Researcher: The target is a response regulator from unclassified Betaproteobacteria.

Target sequence: MQDERSPLHAASEGAARRAVKGKLRVLIADDDRDMVATLAAILNDEGHTVREVYRGTEVLRLIEQFDPDVALVDIGMPGMSGYDVAREVRETHDKRPMLIAITGWKKPSDRILARLVGFDHHLPKPFEARDLLNLLDPVAASGASSGTR

Starting binder: MITKEELEERKKKYNKIKKEKFKEMLKLTDDEELKKDLKEFYNNPDEYDKVAEKVLEIREKDENGISKKIFETLFIEVMILYKKIEIEEKRLKQ

Predicted structure:
């Protein structure tokens, strides 16, 4: 019923396959509460559903409960670093969620280590909301968000 | 926040652990080019970007041997130890 579009005109996969195309479930893991609240508000305004965690030790549980399409993880969290989080997530989750490292580190080696532990993207701080949205838009458009069971 | 003295103690501890893991990594590969790169990295820590790129390429290959997985795990652990030092150094500067 929602498929009043024209399929040859809606080469954008149409919204009929899943919920709303372009709508993602996003987990934010960062102990900076003000930044998290700001990002969550921006993502909600774009139509995404957001969950927040403030400690790395809670991330895997929230991934299992929330089933995010994308998780933003702060590398510099105290105690359990974002590197440790990504390794733990990838031990049980192959390609989903998409993991984005949020970090104050800009060296090429920081990007490579992030990839080695399982991050798909690396977003250096400070970043603008547009930078994040640019990473999310291809994921929302691809339809490749269907997960493993 | 740690002190500068505590950071130096952590550097010594991490270097000892790195050396032990490096020796294990050398036992797990027969790739002589990789062994040479690891030895250069061990003597010149600033070279680890090159070794890290090679490890990422090995992961993408169709090899699933247990020794390759153990090797990758050891390398990642060494790299994380280096990065933990850098994280603490940045916090001391702030």
């Amino acid at each position: 019923m929602q498929d009043e579009r024209s399929p040859l005109h809606a080469a954008s996969e149409g919204a009929a396959r899943r919920a709303v195309k372009g709508k993602l479930r996003v987990l934010i893991a960062d102990d900076d509460r003000d930044m998290v609240a700001t990002l969550a508000a921006i993502l909600n305004d774009e139509g995404h559903t957001v969950r927040e965690v403030y400690r790395g030790t809670e991330v895997l549980r929230l991934i299992e409960q929330f089933d995010p399409d994308v998780a933003l993880v702060d590398i510099g969290m105290p105690g359990m670093s974002g590197y440790d989080v990504a390794r733990e997530v990838r031990e049980t989750h192959d390609k989903r969620p998409m993991l984005i490292a949020i970090t104050g580190w800009k060296k090429p080696s920081d990007r490579i280590l992030a990839r080695l532990v399982g991050f798909d993207h690396h977003l250096p701080k400070p970043f603008e909301a547009r930078d994040l949205l640019n990473l999310l838009d291809p994921v929302a458009a691809s339809g490749a968000s269907s997960g493993t069971r | 926040m740690i002190t500068k003295e505590e950071l130096e103690e952590r550097k010594k501890k991490y270097n000892k652990i790195k050396k032990e893991k490096f020796k294990e990594m050398l036992k797990l590969t027969d790739d002589e080019e990789l062994k040479k790169d690891l030895k250069e990295f061990y003597n010149n820590p600033d070279e680890y970007d090159k070794v890290a790129e090679k490890v990422l390429e090995i992961r993408e290959k169709d090899e699933n041997g247990i020794s390759k997985k153990i090797f990758e795990t050891l390398f990642i652990e060494v790299m994380i130890l280096y990065k933990k030092i850098e994280i603490e150094e940045k916090r001391l500067k702030q």

Modeller: All structures here are modeled, and the effects on binding are estimates that no experiment has tested.

Researcher: What does I80T do to the binder?

Modeller: Predicted affinity is about the same, so the starting design remains the template. On the binder's helix 4, I80 lies against the target's Y83, R87 and L113. The smaller, more polar threonine keeps only L113, which suggests that full coverage of this patch is dispensable.

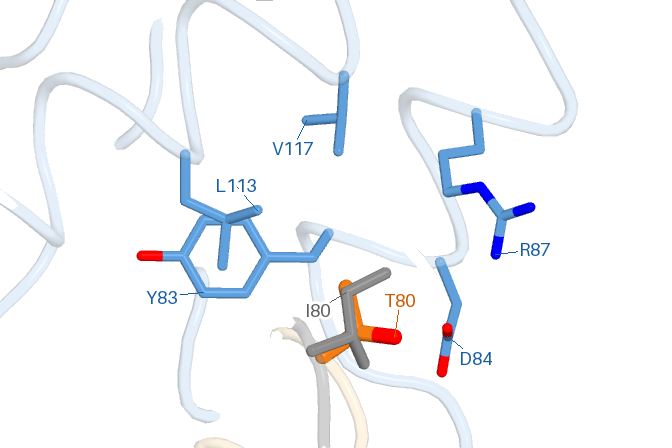
I80T near target Y83, R87 and L113, with the old side chain gray, the new one orange and target residues blue. In every panel, a dashed line is a polar contact in that particular model; some don't hold up in repeat predictions, and the text doesn't count them.

Researcher: And L56F, on helix 3?

Modeller: Computed binding hardly moves, and leucine stays. It touches target R115 and L116, whereas phenylalanine touches only L116. Binder R59 loses its hydrogen bond to the target's L116 backbone, while binder K84 gains one to the target's G79 backbone, so losses and gains may offset each other.

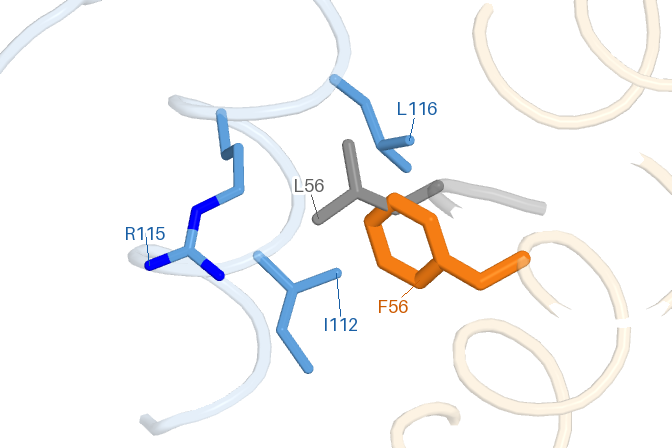
L56F beside target I112, R115 and L116.

Researcher: How does F75Y fare?

Modeller: The binder is more likely to bind, by the model, and Y75 enters the template. Either ring rests on target L116 from helix 4, and the added hydroxyl shows no hydrogen bond to the target. Binder I76 now reaches target L113, so better seating of the helix may be the reason, although binder D46 also comes near the like-charged target D110.

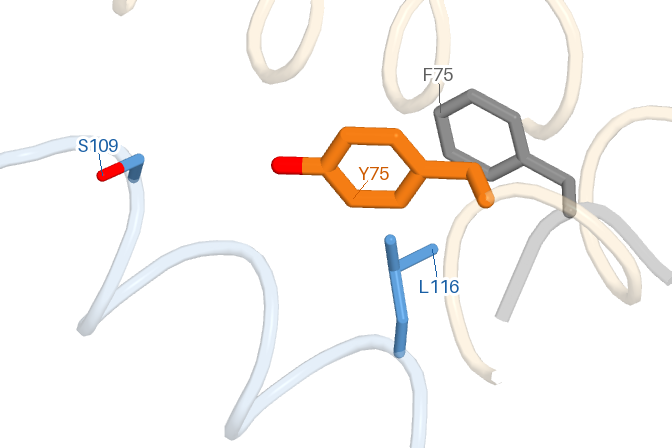
F75Y with target S109 and L116.

Researcher: What about K68Q, on the same helix?

Modeller: Predicted affinity is higher, and Q68 joins Y75 in the template. The change removes a positive charge, but neither lysine nor glutamine makes lasting contact with the target, so the contacts don't explain the gain.

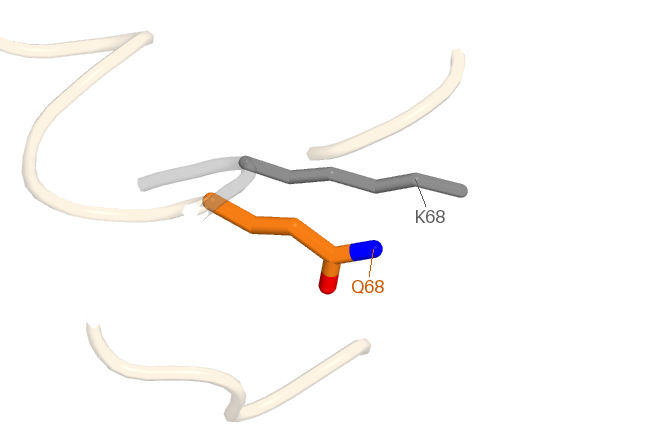
K68Q, with no target residue near enough to draw.

Researcher: What happens with R59Y?

Modeller: Computed binding goes down sharply, so arginine stays. From helix 3, R59 both leans on target L116 and hydrogen-bonds to its backbone. Tyrosine keeps the touch but not the bond, and binder V55 comes away from L116. Arginine's long, flexible hydrogen-bond donor probably suits this spot better than a rigid ring.

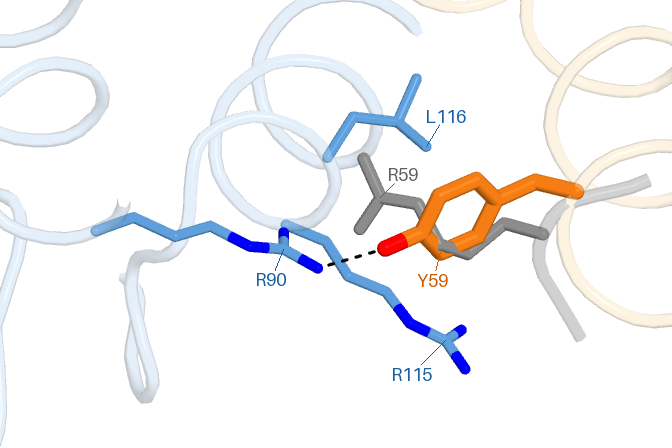
R59Y near target R90, R115 and L116.

Researcher: Suppose the change is I80K.

Modeller: The design is far less likely to bind, by the model, and the template keeps I80. Isoleucine sits against target Y83 and R87, but with lysine the binder has no reliable placement. Since neutral threonine is tolerated, a positive charge beside target R87 is a plausible culprit.

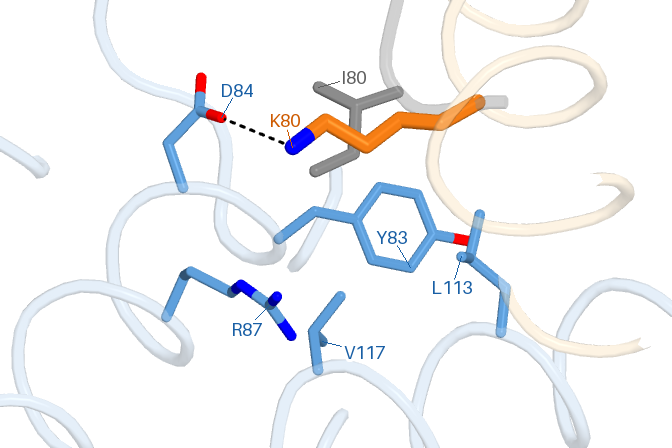
I80K facing target Y83, D84, R87 and L113.

Researcher: What comes of N15D, over on helix 1?

Modeller: Computed binding goes up, and the template now carries N15D/K68Q/F75Y. Neither asparagine nor aspartate holds a contact with the target. Elsewhere, binder K83 gains contact with target W105, while binder D46 loses a salt bridge to target K107. Any benefit from the added negative charge seems indirect.

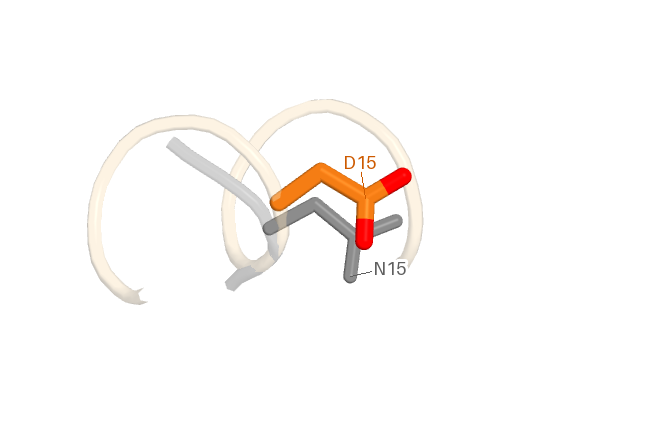
N15D, with no target residue close enough to show.

Researcher: And R59Y on this template?

Modeller: Again predicted affinity is much lower, and the change is dropped. This time tyrosine loses both of arginine's interactions with target L116. Helix 3 appears to shift, as binder A52, V55 and L56 leave target I112, L116 and R115, respectively. New contacts from binder F71 and Y75 evidently don't compensate.

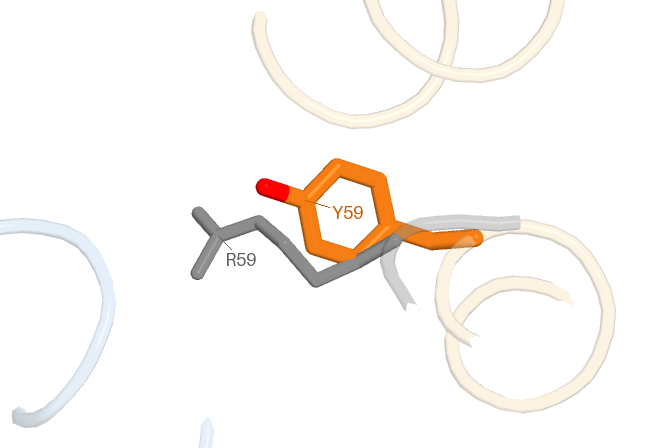
R59Y, with the old binder laid onto the new pose and no target residue near enough to draw.

Researcher: What does this round's K90V give?

Modeller: There is no real change in computed binding, so the template stands. Near the end of helix 4, K90 lies against target W105, and valine does too. A short hydrocarbon side chain apparently serves as well as lysine's long one.

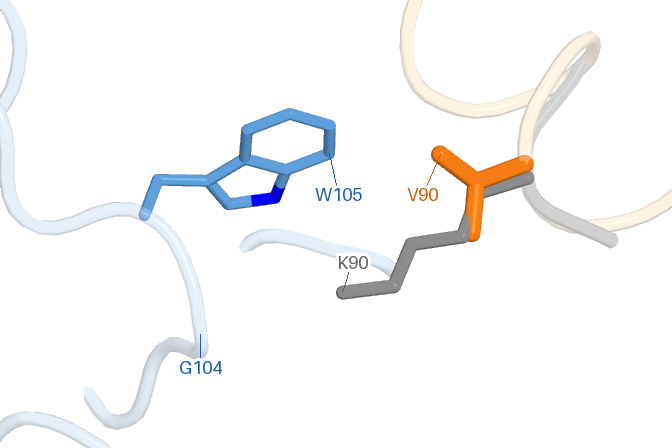
K90V beside target G104 and W105.

Researcher: How about I76Q?

Modeller: Predicted affinity falls steeply, and isoleucine is retained. I76, on helix 4, nestles among target R87, L113 and L116. With glutamine, the model finds no dependable binding arrangement. A polar amide is probably a poor match for the leucines, which offer it no side-chain hydrogen bonds.

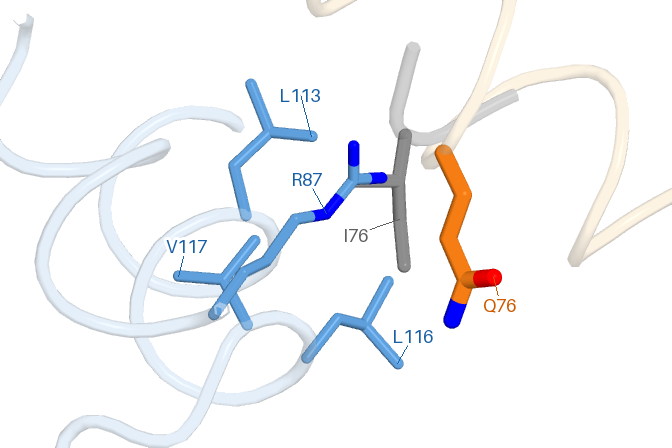
I76Q among target R87, L113, L116 and V117.

Researcher: Where does E72W lead?

Modeller: To a binder that is less likely to bind, by the model, so E72 stays. This helix 4 glutamate only grazes target L116, while tryptophan rests against it. However, binder V55 loses target L116, L56 loses target R115, and R59 loses its backbone hydrogen bond. The new contact seems to come at the expense of helix 3.

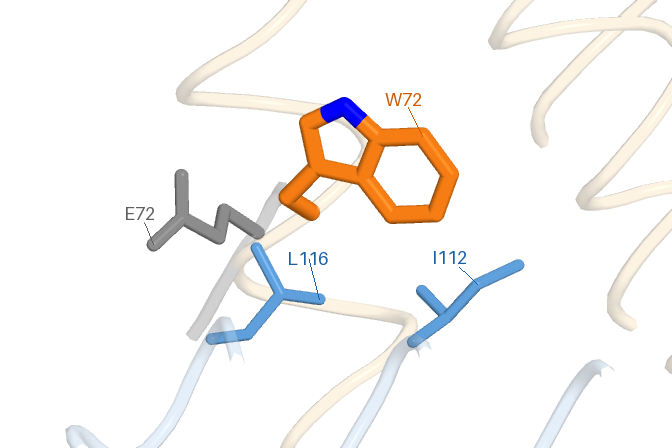
E72W near target I112 and L116.

Researcher: What is the effect of K90E?

Modeller: Predicted affinity holds roughly level, and the template is unchanged. Glutamate reverses the charge and gives up lysine's contact with target W105. Taken with the valine result, this suggests that neither the charge nor the contact matters much.

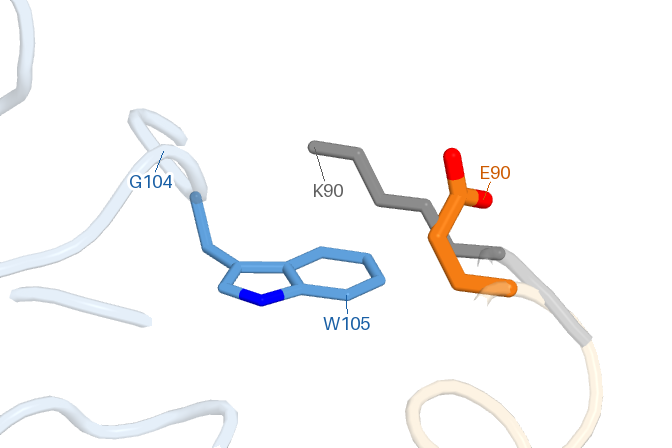
K90E next to target G104 and W105.

Researcher: And E72D?

Modeller: Computed binding drops a long way, and the change is discarded. Aspartate loses glutamate's slight touch on target L116, and the same helix 3 contacts disappear as with tryptophan. Charge alone cannot explain that. Glutamate's particular shape may help seat helix 3, and aspartate also tends to favor helices less.

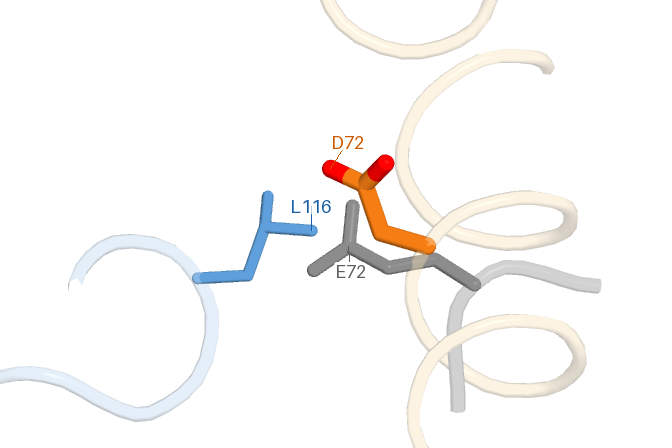
E72D with target L116.

Researcher: What does I80L bring?

Modeller: The design is about as likely to bind, by the model, and I80 remains. Leucine covers target Y83 and R87 just as isoleucine does. Binder I87 gains target I75, while binder I76 loses target L113, apparently an even trade.

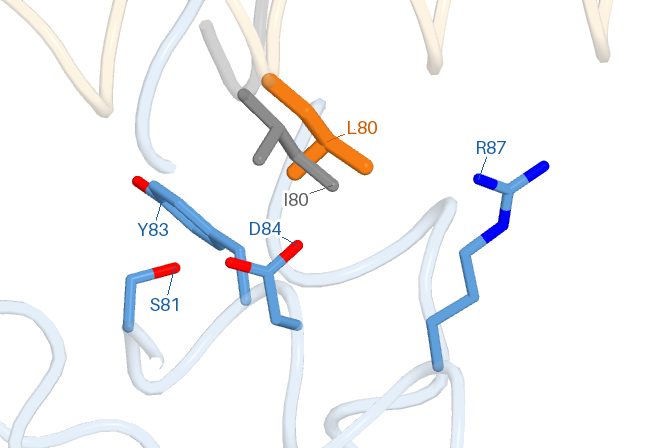
I80L near target S81, Y83, D84 and R87.

Researcher: How does R91Y turn out?

Modeller: Predicted affinity is lower, so the template keeps arginine. Near the binder's C terminus, R91 forms a salt bridge with target D31 and touches target P78. Tyrosine keeps P78 and hydrogen-bonds to D31, but the charge pairing is gone, and binder K83 and K90 leave target W105. The acidic loop residue probably prefers a positive partner.

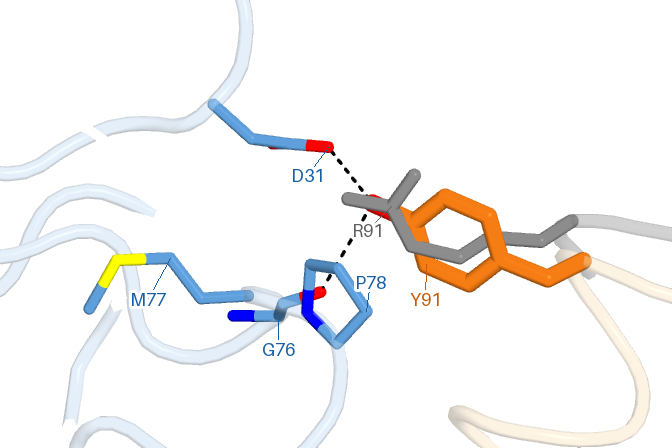
R91Y with target D31, G76, M77 and P78.

Researcher: What about A52M, on helix 3?

Modeller: Computed binding goes down heavily, and alanine stays. It fits against target S109 and I112, whereas methionine touches only I112. Binder I76 also loses target R87 and L113, and binder E86 loses its hydrogen bond to target W105. The longer side chain may wedge the proteins apart.

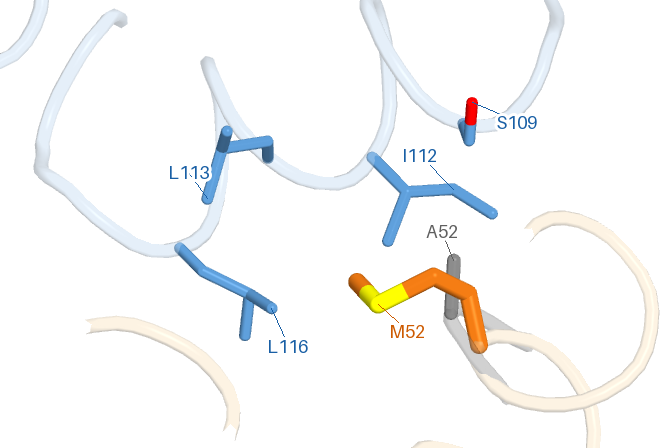
A52M near target S109, I112, L113 and L116.

Researcher: And if the change is I80V?

Modeller: Predicted affinity is essentially unchanged, as is the template. Valine merely brushes target Y83, D84, R87 and L113, in place of isoleucine's firmer contact with Y83 and R87. As with threonine, a smaller uncharged side chain seems sufficient.

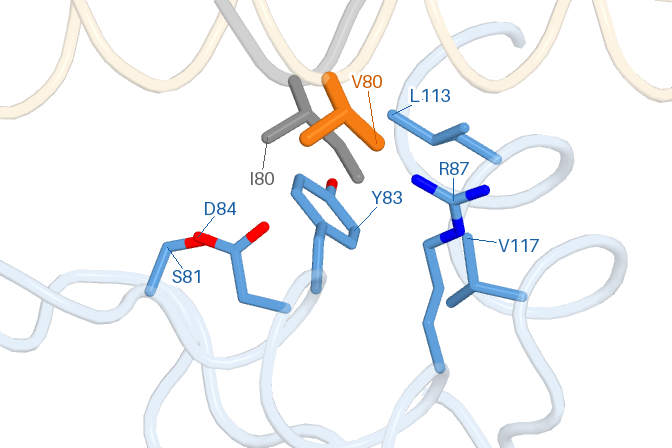
I80V facing target Y83, D84, R87 and L113.

Researcher: What does K83I do?

Modeller: By the model, it makes the design less likely to bind, and it is not kept. Binder K83, on helix 4, lies against target Y83 and W105 and forms a salt bridge with target D110. Isoleucine keeps the aromatic contacts but cannot pair with the acid, which probably contributes to the loss. Binder E86's hydrogen bond to target W105 also goes.

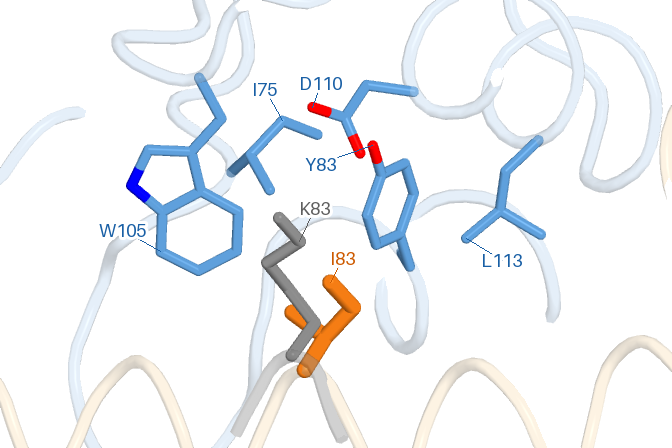
K83I among target Y83, W105, D110 and L113.

Researcher: Which design comes out best overall?

Modeller: The one carrying N15D/K68Q/F75Y. Its predicted affinity is much higher than the starting binder's, and its interface is modeled with confidence.

Final binder: MITKEELEERKKKYDKIKKEKFKEMLKLTDDEELKKDLKEFYNNPDEYDKVAEKVLEIREKDENGISQKIFETLYIEVMILYKKIEIEEKRLKQ

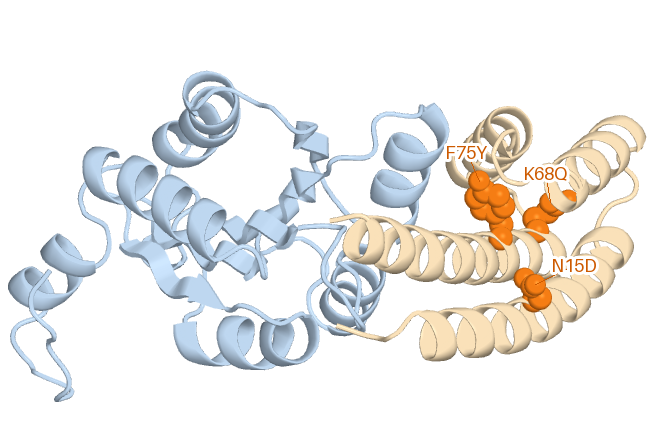
The final complex, with the target pale blue, the binder pale orange and the changed side chains as orange spheres.

Researcher: So what does this target want from a binder?

Modeller: The predictions favor helices 3 and 4 closing around the target's hydrophobic I112, L113 and L116. On the binder, that means a small residue at 52, hydrophobic isoleucine at 76, tyrosine over phenylalanine at 75, and arginine at 59 to reach the target's L116 backbone. Glutamate is preferred at 72 despite its faint contact.

Around that core, they favor complementary charges: binder K83 with target D110, and binder R91 with target D31. Binder E60, E77 and K84 also pair with target R115, R87 and D84, respectively, though no round tests them. Away from the interface, D15 and Q68 are favored for unclear reasons.

Binder position 90 is permissive, 56 accepts leucine or phenylalanine, and 80 accepts small or medium uncharged side chains. The predictions argue against bulk at 52, a polar amide at 76, lysine at 80, tyrosine at 59, tryptophan or aspartate at 72, and giving up the positive charges at 83 and 91.